Engineer: The target is argininosuccinate lyase 2 (argH2) from Mesorhizobium japonicum, possibly one domain of it: ATELQRHSIPIPETWLATSIRDVENILAHGTLPVVVKPVSGSGSSGVRLCDSAAAAIAGFNSAKSVLQDQVDLPSPDILIQQYVEGKEYSAEIIAYDGKLHCLGILAKHKGPPPCFVEVGHDFPAPLLEPSLQELASFASGAVSALGLEFGPAHVEFVITESGPVIIEVNPRLAGGMIPVMLSHALGTSILDMVIRLYA

The starting antibody Fv is: VH: QITLKESGPTLVKPTQTLTLTCTVSGFSLGSYGMHWIRQPPGKALEWLGVIWGGGMTIYNAAFMSRLTITKDNSKNQVVLTMNNMDPVDTATYYCARKQWLVGYFDYWGQGTLVTVSS VL: DIQMTQSPSSLSASVGDRVTITCKASQDIRNFVAWYQQKPGKAPKLLIYDASRLETGVPDRFSGSGYGTDFTFTISSLQPEDIATYFCQQYFNLPYTFGQGTKLEIK

In silico complex, binder last:
């Protein structure tokens, strides 16, 4: 997040909370609604949109429970993030030889608030080619700003009325069916591509 | 308030290199693509190219051999460089911005007329 | 490249007249067409997008229609301030391309 801000890449305000007191202090400065989610997790497990202090405390306890199922975490942290409304997309990027290659842009479908359960993805996103190139450039810029020089990256972002906002950059392949969907659409195995990079 | 302003020379001799600067305010260049569009006197607008927030560029094939678009996010500036100018390149040059995921332009600079005269 | 062919190239009409300008794309571009007004010495002003949707603040005497390759721009009752050049733009694919323009004059 800080590195993205240094390169003027938009991110939502994000705080780390380790206790209910942290949640209360963050909300005392008056930014609702917020998304409360575990620091680590898959899909939308433990993710919750909260429009009140009570909902945020409940979301914190729920997200903490998700993290506590991971016995190797010594002090589970919870992210509290400003809610950003807009269409959500993801980009699958491979970095090698000093270059970034965007394999595709996917549109994310989410269930209703407050939990935002992921319900599906569209590949390619239902956009014109100039718009896909626009999104690919934004996502690649974020990966470049983070200094990823080798390997896969999964970028999640939202397009708002004020422009794009990065939600998450993960230096890994996307989860779920996304690698399979991309492999079928592109006519080549995405996992084989990644394995060849490391060979 | 979103503003765009083109600046640079108004007269260029044939074969010289044109450099125009678009200075913006009210938004982040890291978040938006910036386009260059020109209009020869009495003729249709011609889209020249774009530099997107991530730094990637796409140029109109008709101009790509002579055209470079760069930016400096810290100065809020986008720079058009066009080599080997010819009298047919006489035009009003605009920088423009659009909203994301659409292809039409609702934010234009005032334009700057560049005359190429032998 | 997608060519946008506009007709007529010029048009002379009286205040109150209905004015129609057409634009034809060289391929199917669905509804990805915008219409602009450009007054002398000024940057273009967006009037219509997505073939038929009116931009905010634009008088409702302006309208557009079409899908695929054939597009129409209409001024229902011409006003003196409507003297300008009008042109279409496609945004289905890059490069973005523009019609040659229709110069509208008042008799």

Where do they meet?

Analyst: Mainly along the target helix spanning E129 to G141, with nearby loop residue L128 and strand residues Y89, I159 and P164. H: and L: mark the antibody's heavy and light chains, target residues have no prefix, and numbering is sequential along each chain. The structures are modeled, so every binding effect is a prediction, not a measurement.

Engineer: H:M56 in CDR-H2 rests against Q133 and S137. In your view, does H:M56H make the antibody stick better?

Analyst: No, predicted binding stays roughly where it was, so the start remains the parent, our best design so far. Histidine hydrogen-bonds to S137 but gives up Q133, perhaps an even trade.

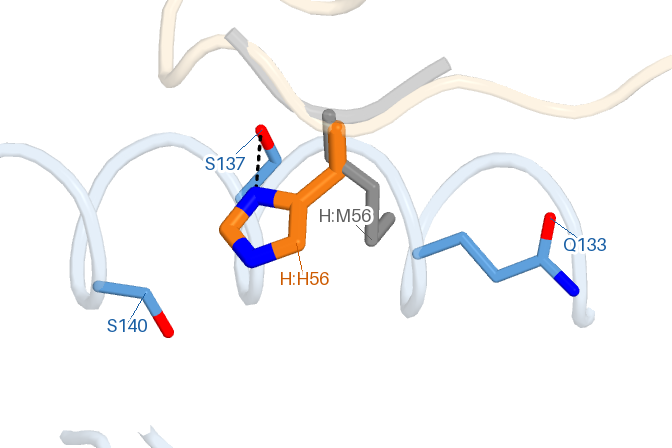
H:M56H, with the old side chain gray, the new one orange, and target residues Q133, S137 and S140 blue. In every panel, a dashed line is a polar contact in that particular model; the description keeps to bonds found in a majority of the models.

Engineer: H:V102 in CDR-H3 only grazes S131. Does H:V102Y bind better?

Analyst: No, modeled binding is about the same, and the parent stands. Tyrosine finds no steady partner, while H:W52 loses Q133 and H:L101 stops packing against Y89 and S131, apparently at little cost.

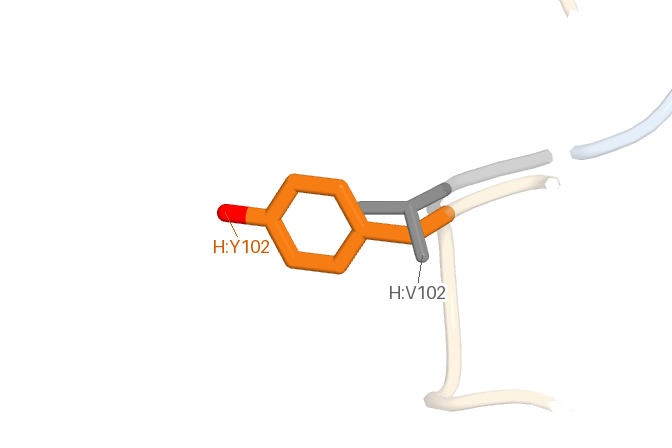
H:V102Y, with no target residue close enough to draw.

Engineer: Back to the methionine against Q133 and S137: does H:M56Q leave binding intact?

Analyst: Yes, and it improves predicted binding, giving a new parent. Glutamine lies against S137 and hydrogen-bonds to it. Histidine does too, so the bond alone cannot explain the gain; a flexible polar side chain may fit this serine more comfortably.

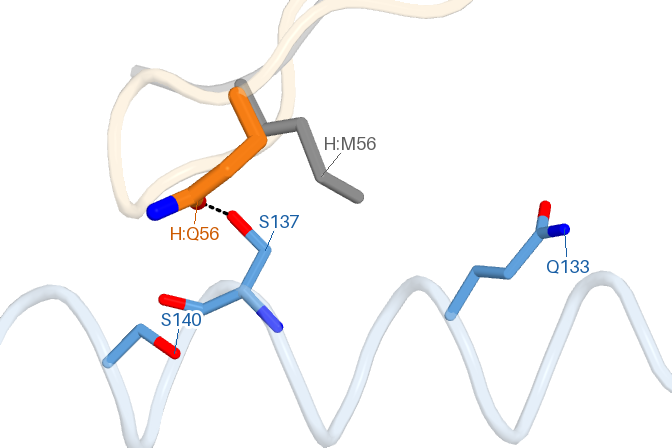
H:M56Q beside Q133, S137 and S140.

Engineer: H:W52 in CDR-H2 covers Q133, E134 and S137, and L:F32 in CDR-L1 meets L128. Is the target held less tightly after H:W52F with L:F32W?

Analyst: Yes, less tightly in the prediction, so neither is kept. L:W32 still meets L128, but H:F52 loses Q133. H:S28 gains a hydrogen bond to the S8 backbone, and H:S31 reaches P10. The smaller ring may cover the helix less well, though neither mutation can be blamed alone.

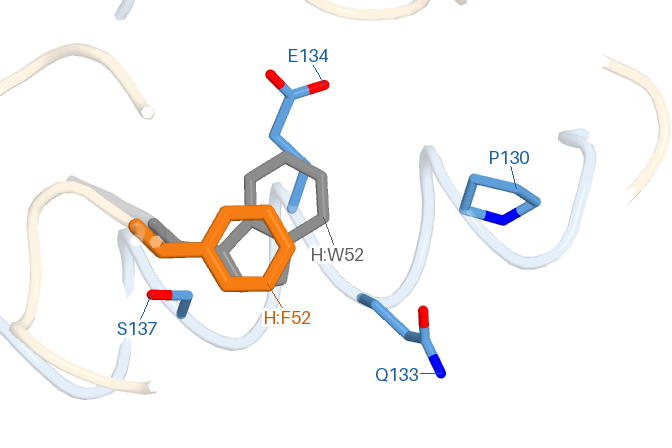
H:W52F beside P130, Q133, E134 and S137.

Engineer: H:Q56 hydrogen-bonds to S137. Does H:Q56W hurt binding?

Analyst: Yes, predicted binding suffers badly, and glutamine stays. The antibody can no longer be placed reliably, so there are no contacts to interpret. Tryptophan may simply be too bulky here.

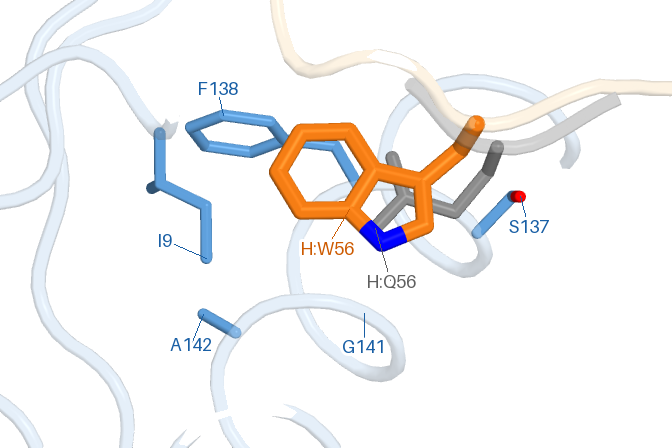
H:Q56W, with the parent laid onto the new pose, near I9, S137, F138, G141 and A142.

Engineer: L:F32 touches L128, and L:Y96 in CDR-L3 touches P130. After L:F32V with L:Y96M, does the antibody attach better?

Analyst: No, it is expected to attach less well, and both are dropped. Valine still reaches L128, but methionine has no lasting contact, and H:L101 loses its backbone hydrogen bond to E134. Aromatic rings pack well against proline, so uncovering P130 may matter, but this step does not separate the mutations.

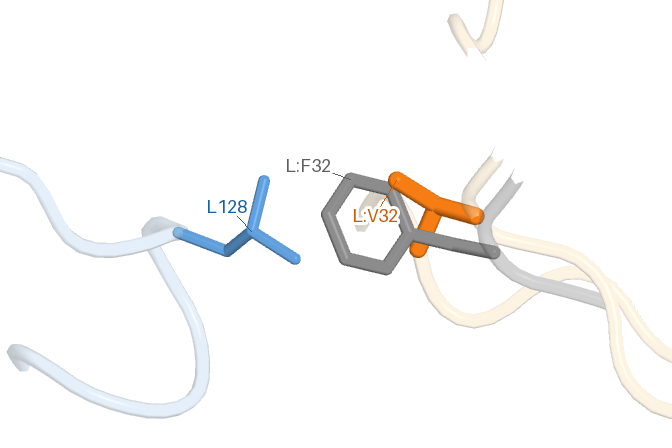
L:F32V beside L128.

Engineer: H:I58 in CDR-H2 leans on Q133, and L:F32 on L128. Would you expect H:I58D with L:F32Y to stick better?

Analyst: Yes, computed binding improves, and both enter the parent. Aspartate only brushes Q133, while tyrosine keeps L128. More polar side chains may suit partly exposed positions, but the contacts do not explain the gain or show which mutation supplies it.

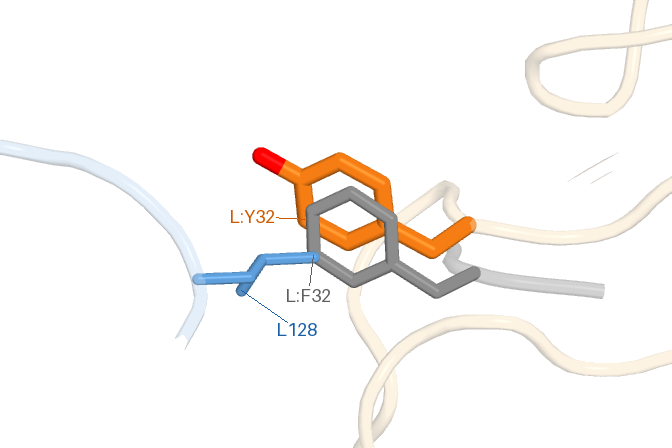
L:F32Y beside L128.

Engineer: H:G53 in CDR-H2 hardly reaches S137. Does H:G53N bind better?

Analyst: No, predicted binding stays about the same, so it is not carried forward. Asparagine packs against S137 and F138 and hydrogen-bonds to the backbones of E134 and F138. Those bonds may only repay the cost of stripping water from the amide.

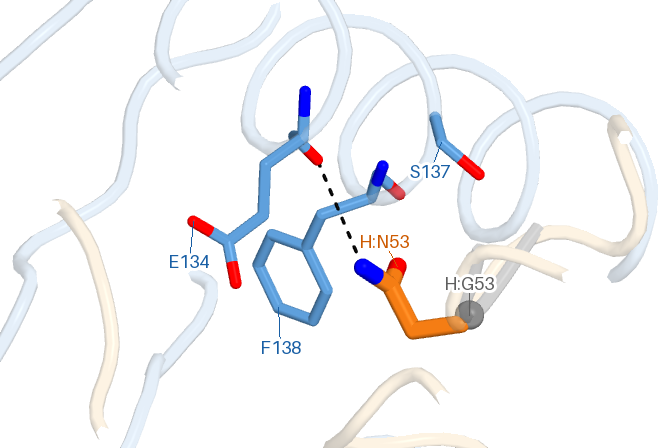
H:G53N beside E134, S137 and F138.

Engineer: H:W100 in CDR-H3 sits among E134, L135, F138, I159 and P164. Does H:W100K leave binding intact?

Analyst: No, it severely impairs predicted binding, and tryptophan stays. No trustworthy pose emerges. This largely hydrophobic patch between helix and strand probably needs a broad ring and resists a buried charge.

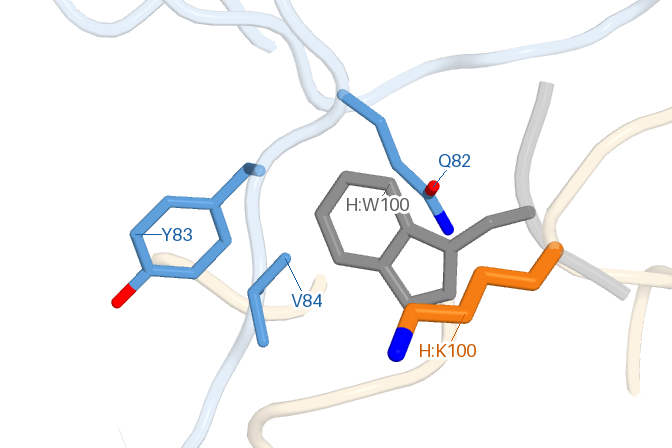
H:W100K, with the parent laid onto the new pose, near Q82, Y83 and V84.

Engineer: H:Q56 still holds S137. Is the target bound less tightly after H:Q56E?

Analyst: No, about equally tightly in the model, and the parent is unchanged. Glutamate keeps the packing and hydrogen bond to S137, suggesting that shape and an accepting oxygen matter more than charge.

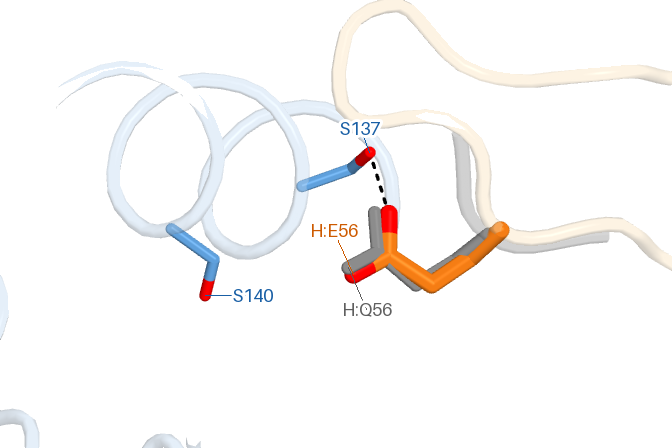
H:Q56E beside S137 and S140.

Engineer: Returning to the glycine that skims S137, does H:G53S hurt binding?

Analyst: No, it is predicted to help slightly, and serine joins the parent. It makes only glancing contact with S137 and F138, which hardly explains the gain. It may steady the loop with less polar surface to bury than asparagine.

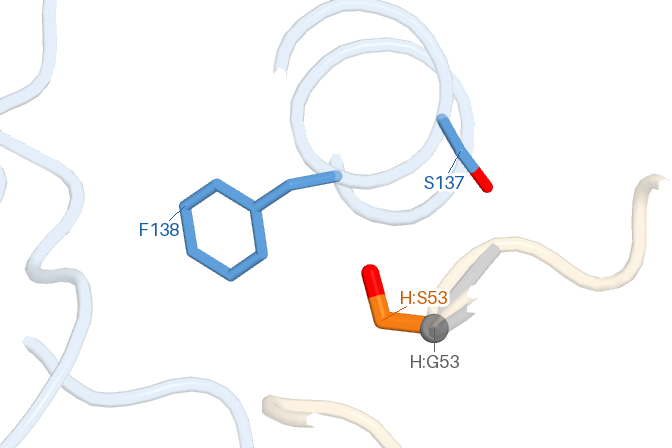
H:G53S beside S137 and F138.

Engineer: H:S31 in CDR-H1 lies against P164. Does the antibody attach better after H:S31I?

Analyst: No, it is expected to attach about as before, so serine remains. Isoleucine keeps P164 and adds P10, and H:G54 forms a backbone-to-backbone hydrogen bond with S137. H:L101 trades Y89 packing for S131, while H:S28 and H:Y32 lose their bonds to the S8 and S162 backbones. Gains and losses plausibly cancel.

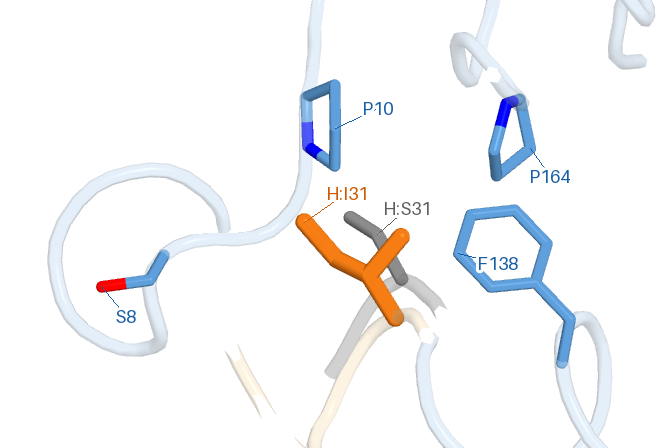
H:S31I beside S8, P10, F138 and P164.

Engineer: H:S53 brushes S137 and F138, and the H:G54 backbone hydrogen-bonds to S137. Do you think H:S53T with H:G54Y sticks better?

Analyst: No, computed binding stays roughly level, and neither is kept. Threonine hydrogen-bonds to S137 and the F138 backbone. Tyrosine retains the backbone bond and spreads over target residues L100, S137, S140, G141 and S144. Losses elsewhere may offset this: H:S28 releases S8, H:W52 leaves Q133, and L:Y96 leaves P130.

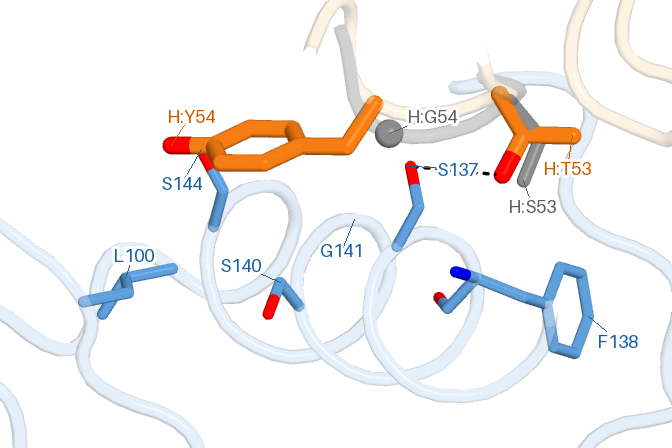
H:S53T and H:G54Y beside target residues L100, S137, F138, S140, G141 and S144.

Engineer: L:Y32 rests on L128. Does L:Y32S bind better?

Analyst: No, predicted binding is about the same, and tyrosine stays. Serine scarcely reaches L128, H:L101 picks up L127, and H:S28 loses its bond to S8. A ring here appears dispensable.

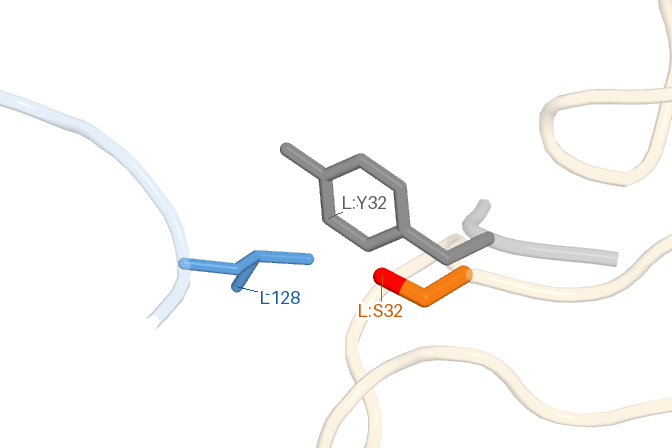
L:Y32S beside L128.

Engineer: Which design comes out best overall?

Analyst: The one carrying H:G53S, H:M56Q, H:I58D and L:F32Y: VH: QITLKESGPTLVKPTQTLTLTCTVSGFSLGSYGMHWIRQPPGKALEWLGVIWSGGQTDYNAAFMSRLTITKDNSKNQVVLTMNNMDPVDTATYYCARKQWLVGYFDYWGQGTLVTVSS VL: DIQMTQSPSSLSASVGDRVTITCKASQDIRNYVAWYQQKPGKAPKLLIYDASRLETGVPDRFSGSGYGTDFTFTISSLQPEDIATYFCQQYFNLPYTFGQGTKLEIK

Its predicted binding is far better than the start's, with moderate confidence in the modeled interface.

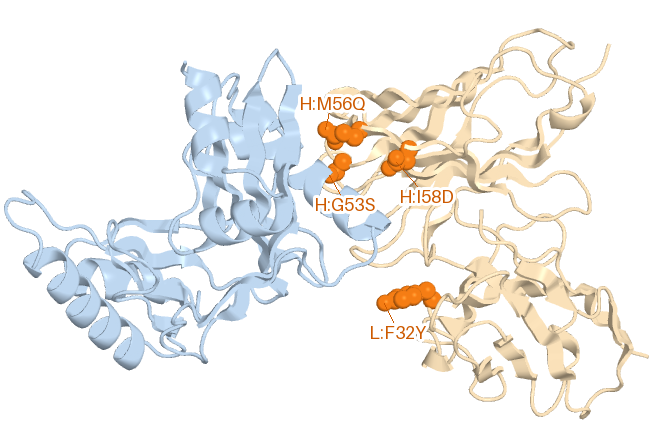
The final complex, with the target pale blue, the antibody pale orange, and side chains that differ from the start as orange spheres.

Engineer: What does this target want from a binder?

Analyst: The predictions favor a large aromatic, H:W100, against L135, F138, I159 and P164. Beside it, H:L101 adds hydrophobic packing and backbone bonds to S131 and E134, and H:K98 forms a salt bridge with E134, though neither is varied. Along the helix, they favor glutamine or glutamate at H:56 facing S137 and, slightly, serine at H:53.

Keeping the rings of H:W52 on the helix and L:Y96 on P130 looks prudent, but that evidence comes from paired mutations, as does the benefit of H:D58 with L:Y32. L:F92 and L:L94 cover L128 and P130, while L:32 tolerates a small side chain.

The predictions argue against lysine at H:100 and tryptophan at H:56. They also caution against chasing contacts alone, since larger residues at H:31, H:53 and H:54 touch more of the target without improving expected binding.